# Side-chain recognition between a minibinder and an archaeal UspA protein

The target is an archaeal UspA protein, a member of the universal stress protein family. Its binding site combines the edge of its last β-strand with neighbouring helices and loops.

Target sequence: MRGALPLSRILVAIDGTKPSMRALDMGISLARVQSNLEMDIVMVIPYPVQYVTGESPTGDLTIVERLATLKERGETILNHAKDYSVSNGVMNVKTYLKQGDPAREILELAKSISPDMIVIGNRKRGFLRGVFLGSVSQRVAANSECAVLVVK

Starting minibinder, 66 residues: MSEEEIRKEIEKLGRQVAQALYAAGILNADFESPDVDFDNERAVLHFRLPDGRPILLAIRFSNLLN

Here is the predicted structure of the unmutated complex.
């Protein structure tokens, strides 16, 4: 066997949680052993429905400010992930910040950039025991055209 | 393609991914037998990290048959 099989592009989905950072560590490890591997990183800011409708009981400007704050937090997490990846020797890193339903946005981006594999974390604790928090990784795995590596 | 042939192709893809994980120092054991859903043309392969945590590879195997 000649060594590791080439991957040209992987897409890592992060949300700042520990499982998503383990998914990023997995992607970094793969990228370090594959020459010319591009590792793309996506973070999706989920919008609550009530923010989208624009109704606020207090009548303040908070929807615009809250969206800007969420975007700023997302950009910070994503930039740290990129810097962390570069500091660990991954040269080909691109980042994407999306807004909307996480599974839909990840799947739409994957259709656009055609990665060989999606790498995504799966949060188990408390929610996999009869509560529904694994739904993003489950929906991505069920609906992706490319392979999906689910990191726990 | 027969179910046996499909399962062998799924295992071949699993070995390719496992080789990348071995090269990265992530994995030290083979994957478990694939969990195959022929009706939906999907498979799940289970890998175990050295600390016992599972990782899963989900695929649509219609893409294997190109």
């Amino acid at each position: 066997m000649r060594g590791a099989l080439p991957l040209s592009r992987i897409l890592v989905a992060i949300d700042g949680t520990k499982p998503s950072m383990r998914a990023l560590d997995m992607g970094i490890s793969l990228a370090r052993v594959q020459s010319n591997l591009e590792m793309d990183i996506v973070m999706v800011i989920p919008y609550p429905v009530q923010y989208v409708t624009g109704e606020s009981p207090t009548g303040d400007l908070t929807i615009v400010e809250r969206l800007a704050t969420l975007k700023e937090r997302g950009e910070t997490i994503l930039n740290h992930a990129k810097d962390y990846s570069v500091s660990n020797g991954v040269m080909n890193v691109k980042t994407y910040l999306k807004q909307g339903d996480p599974a839909r946005e990840i799947l739409e981006l994957a259709k656009s950039i055609s990665p060989d594999m999606i790498v995504i974390g799966n949060r188990k604790r408390g929610f996999l025991r009869g509560v529904f928090l694994g739904s993003v990784s489950q929906r991505v795995a069920a609906n992706s055209e490319c392979a999906v590596l689910v990191v726990k | 393609m027969s179910e046996e042939e499909i399962r062998k192709e799924i295992e071949k893809l699993g070995r390719q991914v496992a080789q990348a994980l071995y090269a990265a120092g992530i994995l030290n054991a083979d994957f478990e037998s694939p969990d195959v859903d022929f009706d939906n043309e999907r498979a799940v392969l289970h890998f175990r990290l050295p600390d016992g945590r599972p990782i899963l590879l989900a695929i649509r195997f219609s893409n294997l048959l190109n």

At the outset, the binder's third strand pairs with the target's edge strand, binder L56 and A58 making backbone hydrogen bonds to target V150 and V148. The binder's first helix rests against a largely hydrophobic patch formed by target M26, S29, L30 and V33. All structures and effects described here come from comparing computer predictions, not from measurement.

## Design 1: L57I

Predicted affinity falls when L57I is made in the binder's third strand. Both side chains touch target L149, but the first helix loses contact with target L5 and L30. Isoleucine branches closer to the backbone and may alter how this version of the binder sits. The starting design remains the running best.

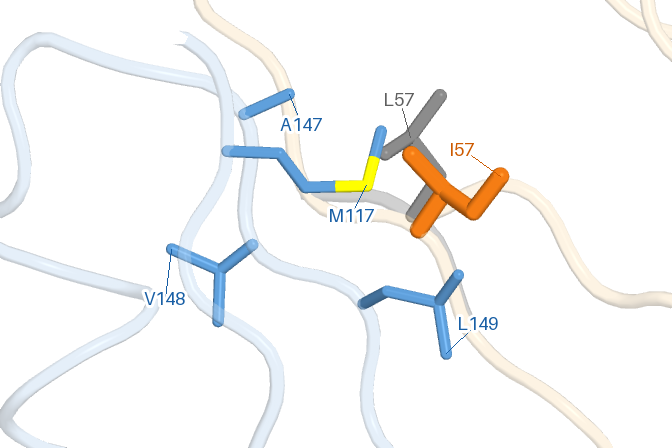
Binder L57I near target M117, A147 and L149, with the old side chain gray, the new one orange and target residues blue. The close-ups each come from a single predicted structure, whose polar contacts are dashed; the text counts only contacts that most of the models share.

## Design 2: Q19Y

Q19Y, in the first helix, leaves computed binding about level and is not kept. The glutamine only grazes target L5, and the tyrosine finds no stable partner, so its ring appears to add little. A new hydrogen bond from binder R60 to the backbone of target A142 brings no net benefit.

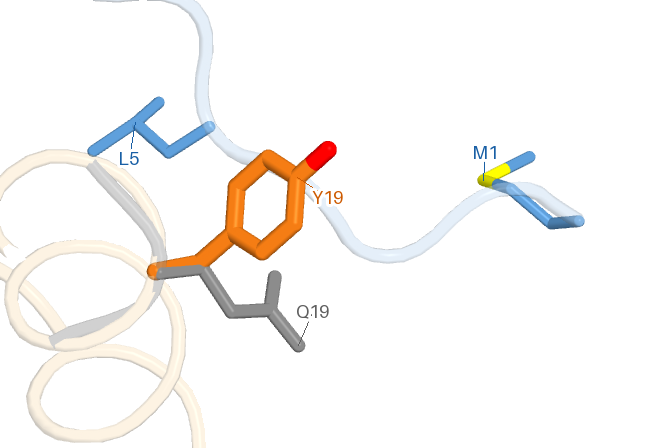
Binder Q19Y with target M1 and L5.

## Design 3: R42H and L57R

With R42H in the second strand and L57R in the third, predicted affinity falls sharply. Beforehand, binder R42 hydrogen-bonds to the backbone of target A141 and A142, and L57 lies against target L149. The variant cannot be placed reliably. Putting a charge against a leucine is a plausible cost, but either substitution could be responsible.

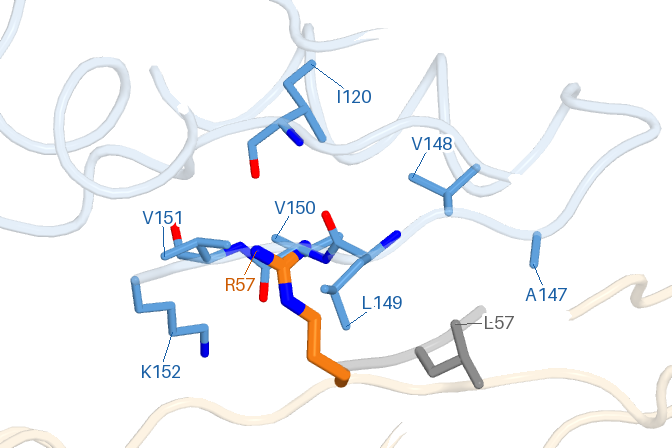
Binder L57R, overlaid on the earlier pose, near target I120 and A147 to K152.

## Design 4: L57V

Computed binding goes down with L57V. Valine still meets target L149, and no other contact changes. Being a carbon smaller than leucine, it may fill this hydrophobic space less completely.

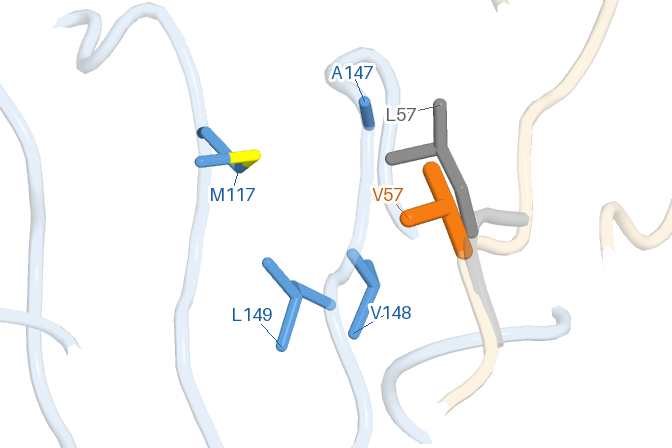
Binder L57V beside target M117 and A147 to L149.

## Design 5: I55T

The third-strand substitution I55T makes predicted affinity fall. Isoleucine lies against target M26 and V151, whereas threonine touches L149 instead. All of these are nonpolar, so a smaller side chain bearing a hydroxyl is probably a poorer match.

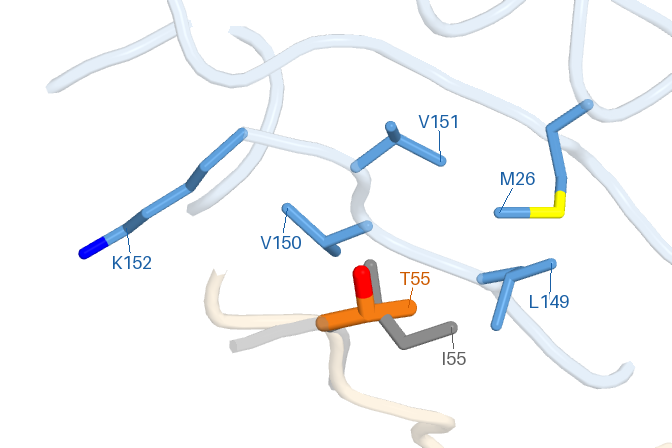
Binder I55T among target M26, L149 and V151.

## Design 6: P54V and R60V

When P54V and R60V are combined in the third strand, computed binding goes down. Proline's close contact with target K152 dwindles to a graze, while V60 settles against target E145, which the arginine only brushed. Binder L21 also moves from target L30 to M26. Looser packing at K152 may contribute, though the two effects cannot be separated.

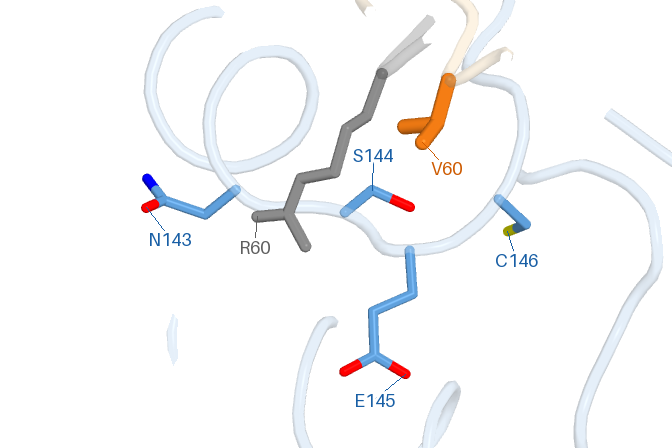
Binder R60V alongside target N143 to C146.

## Design 7: G25R

Predicted affinity rises with G25R in the first helix, and this design becomes the running best. Neither residue holds a steady contact with the target, but the binder shifts. Its I26 reaches target V33, L27 reaches target M26, and R42 adds a hydrogen bond to the backbone of target S144. Binder Q16, L21 and A24 let go of target L5, L30 and S29, respectively. The benefit seems indirect: replacing a flexible glycine may change the local backbone and reseat the helix.

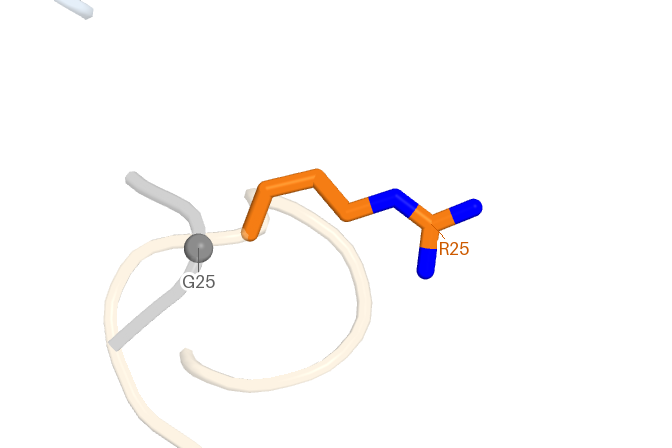
Binder G25R, with no target residue near enough to be drawn.

## Design 8: R42E and I55M

Adding R42E and I55M to the new running best sends computed binding far down. Binder R42 had been bonded to the backbone of target A141, A142 and S144, and I55 had rested on target L149; now no dependable arrangement emerges. Glutamate cannot donate hydrogen bonds to backbone carbonyls as arginine does, which may matter, although the methionine could share the blame.

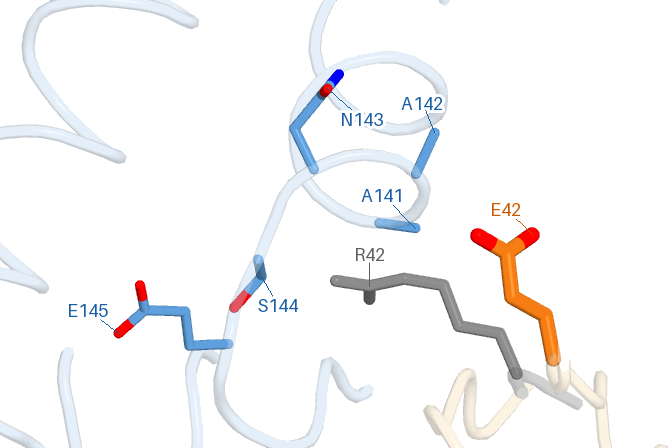
Binder R42E with target A141 to E145.

## Design 9: P54D and L57V

Predicted affinity falls steeply for the third-strand pair P54D and L57V. Aspartate keeps the contact with target K152 and adds a backbone hydrogen bond to it, while valine stays on target L149. The binder shifts, however, undoing the contacts of its I26 with target V33 and its L27 with target M26, and R42 loses its bond to target A141. A local gain can evidently accompany a poorer overall fit.

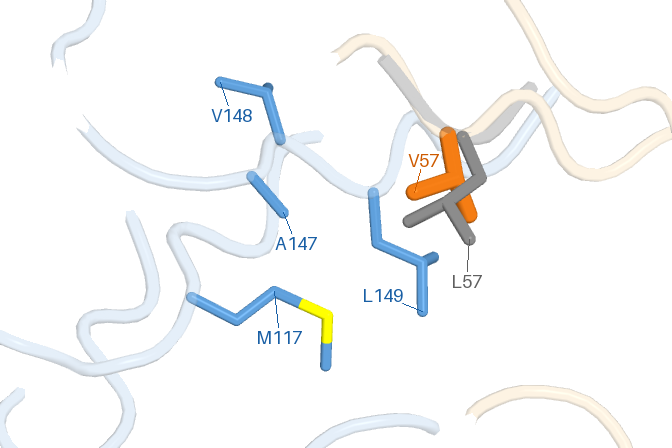
Binder L57V near target M117, V148 and L149.

## Design 10: L57I

L57I is now made alone on the design carrying G25R, and computed binding goes down sharply. The leucine had lain against target L149, but the variant's position is too uncertain to assign contacts. In this setting the interface appears sensitive even to an exchange between isomers.

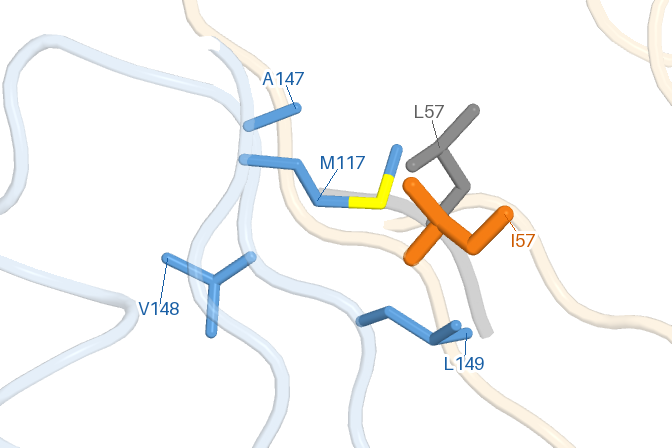
Binder L57I with target M117 and A147 to L149.

## Design 11: R42I

A large fall in predicted affinity follows R42I. Arginine had both hydrogen-bonded to the target backbone and leaned on target A142 and N143; with isoleucine, the complex has no trustworthy geometry. A short, branched side chain cannot make those bonds and may lack the reach to compensate through packing.

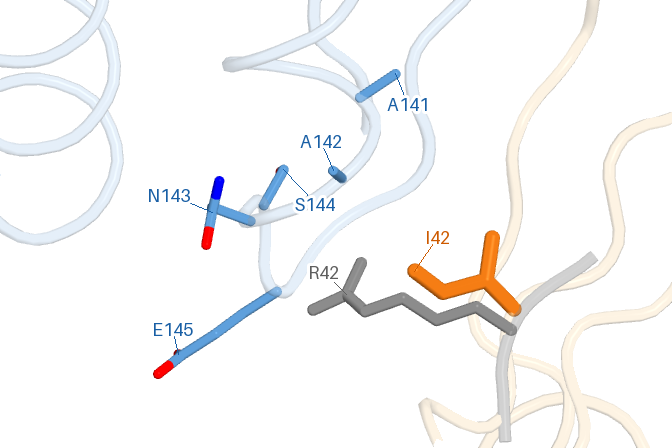
Binder R42I, superimposed on the earlier pose, beside target A141 to E145.

## Design 12: R42Y and A43L

Together, R42Y and A43L in the second strand make predicted affinity rise greatly, and both are carried into the new running best. Tyrosine gives up arginine's hydrogen bonds and lies against target A141 and A142, whose small side chains plausibly suit a flat ring. Position 43 has no lasting target contact before or after.

The binder also moves. Its Q16 and Q19 gain hydrogen bonds to the backbone of target E145 and P6, respectively, while A58 leaves target A141 and R60 no longer rests on E145. The gain could come from the ring, from leucine repacking the binder, or from both.

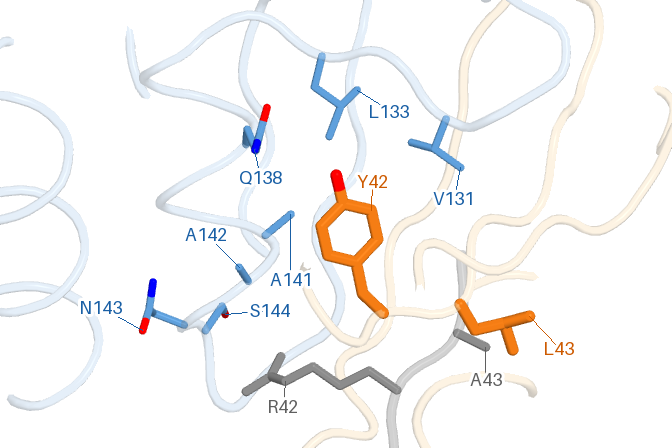
Binder R42Y and A43L near target V131, L133, Q138, A141 and A142.

## Design 13: A23I and I55W

Computed binding goes down a long way with A23I in the first helix and I55W in the third strand. I23 retains alanine's partners, target L30 and M117, and adds L7. W55 keeps target L149 and trades V151 for M26. Meanwhile binder Q19 loses target P6, and Y22 loses target L7. Despite new contacts elsewhere, the extra bulk may crowd an already filled interface.

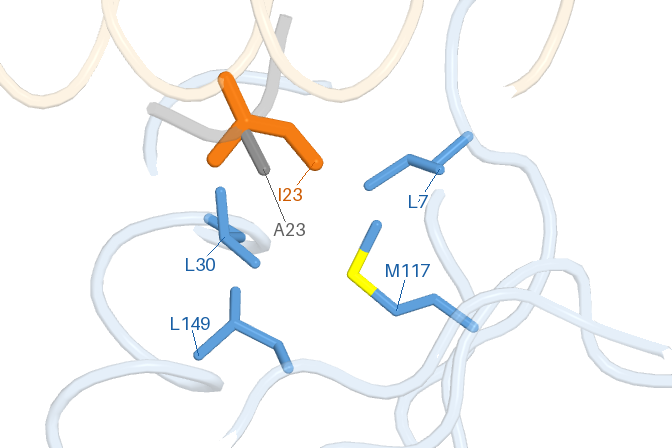
Binder A23I among target L7, L30, M117 and L149.

## Design 14: D37P and I59Y

With D37P in the first strand and I59Y in the third, predicted affinity falls heavily. Position 37 has no steady partner in either form, and position 59 stays on target A147, so the contacts do not explain the loss. Proline, which lacks a backbone NH, might disturb the binder's own sheet.

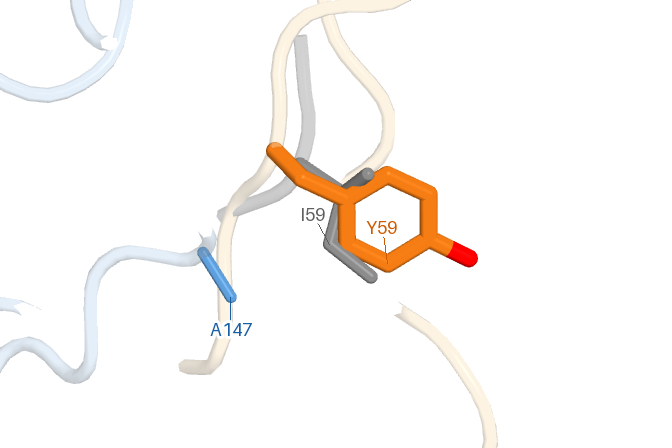
Binder I59Y next to target A147.

## Design 15: R53K and L57I

Computed binding goes up when R53K and L57I are paired in the third strand, giving a new running best. Lysine remains near the positively charged target R22 but no longer presses against it as arginine did, which may ease repulsion. At position 57, isoleucine keeps target L149 and loses M117. L57I alone was unfavorable in earlier designs, so either R53K outweighs its cost or the repositioned binder now accommodates it.

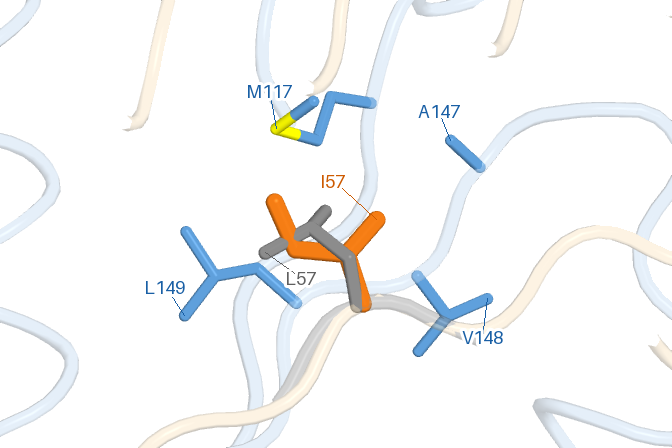
Binder L57I facing target M117, A147 and L149.

## Design 16: L56M

Predicted affinity holds about steady with L56M in the third strand, and leucine is retained. Methionine preserves the backbone hydrogen bond to target V150 and the packing with L133 and V150, but loses V131; binder N40 also stops resting on target Q138. The patch seems to tolerate another hydrophobic side chain of similar size.

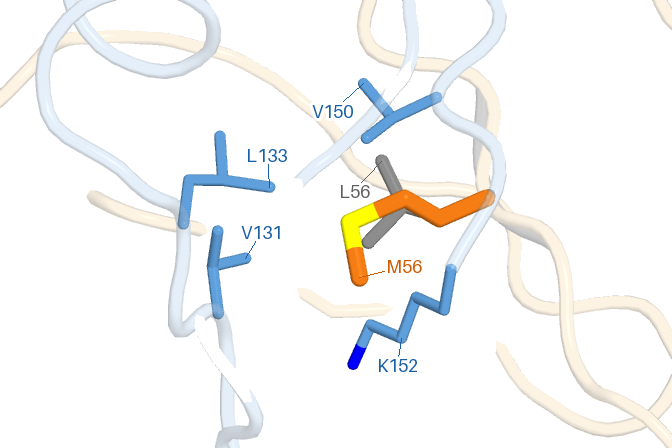
Binder L56M with target V131, L133, V150 and K152.

## Design 17: Q16H

Q16H, in the first helix, leaves computed binding essentially unchanged and is not adopted. Histidine keeps glutamine's hydrogen bond to the backbone of target E145 while losing contact with C146. This suggests that either polar side chain can serve here.

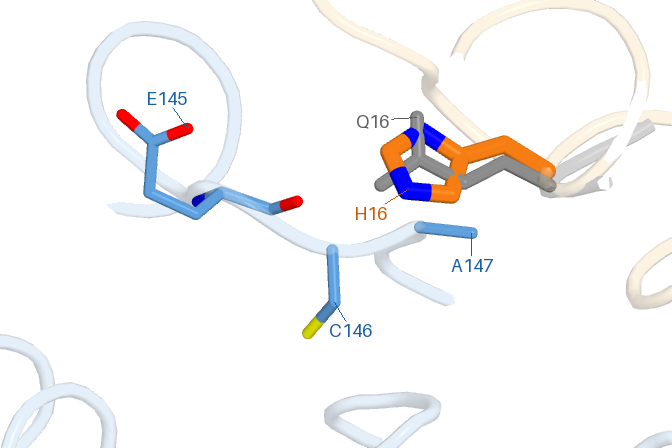
Binder Q16H beside target E145, C146 and A147.

## Design 18: L27W and A58V

Predicted affinity falls with L27W in the first helix and A58V in the third strand. Tryptophan keeps target M26 and L30, reaches L149 and hydrogen-bonds to the M26 backbone. Valine maintains the strand pairing with target V148 and touches A141. Yet binder Y42 loses target A141, A23 loses target M117, and N40 no longer lies against target Q138. The larger residues may gain their contacts at their neighbours' expense.

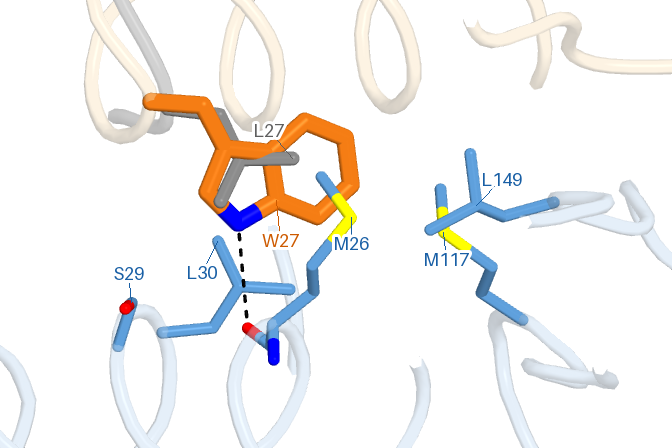
Binder L27W among target M26, L30, M117 and L149.

## Design 19: Q16H and A24G

Combining Q16H with A24G in the first helix drives computed binding far down. Previously Q16 engaged target E145 and C146, and A24 had no steady partner; the variant cannot be positioned with confidence. Since Q16H alone changes little, suspicion falls on A24G or on the combination. Glycine may destabilize the helix that presents the contacting residues.

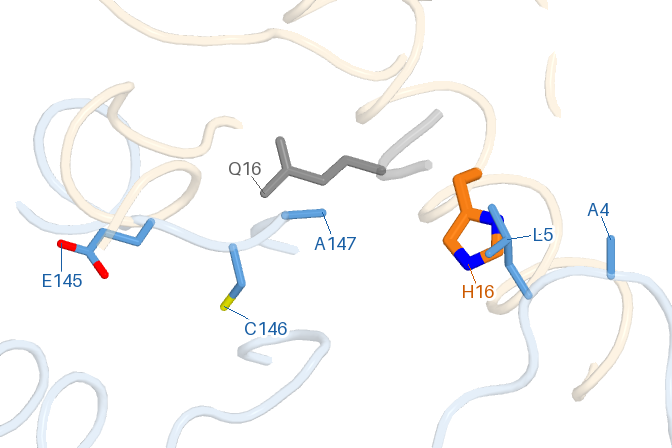
Binder Q16H, placed on the earlier pose, near target L5, E145 and C146.

## The final design and what the target wants

The overall best is design 15, which carries G25R, R42Y, A43L, R53K and L57I. Its predicted affinity is far above that of the start, and its interface is modelled with confidence.

Final sequence: MSEEEIRKEIEKLGRQVAQALYAARILNADFESPDVDFDNEYLVLHFRLPDGKPILIAIRFSNLLN

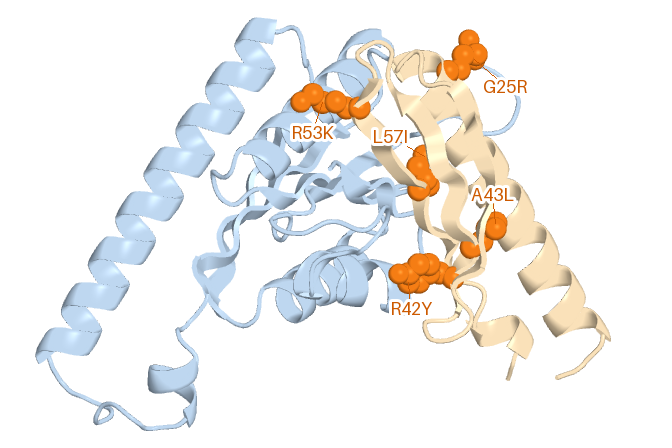
The whole final complex, with the target pale blue, the binder pale orange and side chains that differ from the start as orange spheres.

The predictions favor a binder strand that pairs with target V148 and V150, here through A58 and L56, and carries medium-sized hydrophobic side chains. Binder I55 and I57 cover target L149, I59 meets target A147, and leucine or methionine at 56 lies against target L133. The choice between leucine and isoleucine at 57 needs checking in each setting.

On the helix, the favored arrangement places a small A23 and aliphatic I26 and L27 over the patch around target L30, with a hydrogen-bond donor at 16 for the backbone of target E145. Tyrosine at 42, accompanied by leucine at 43, is the best option tried for target A141 and A142. Lysine at 53, near target R22, is favored in combination with I57.

The predictions discourage threonine at 55, valine at 57 and isoleucine at 42. Designs that replace P54 or add bulk at 23, 27, 55, 58 or 59 also lose computed binding, although that evidence comes from paired substitutions. Residues without steady target contacts deserve care too: arginine is preferred to glycine at 25, and designs containing glycine at 24 or proline at 37 are predicted to bind much more weakly.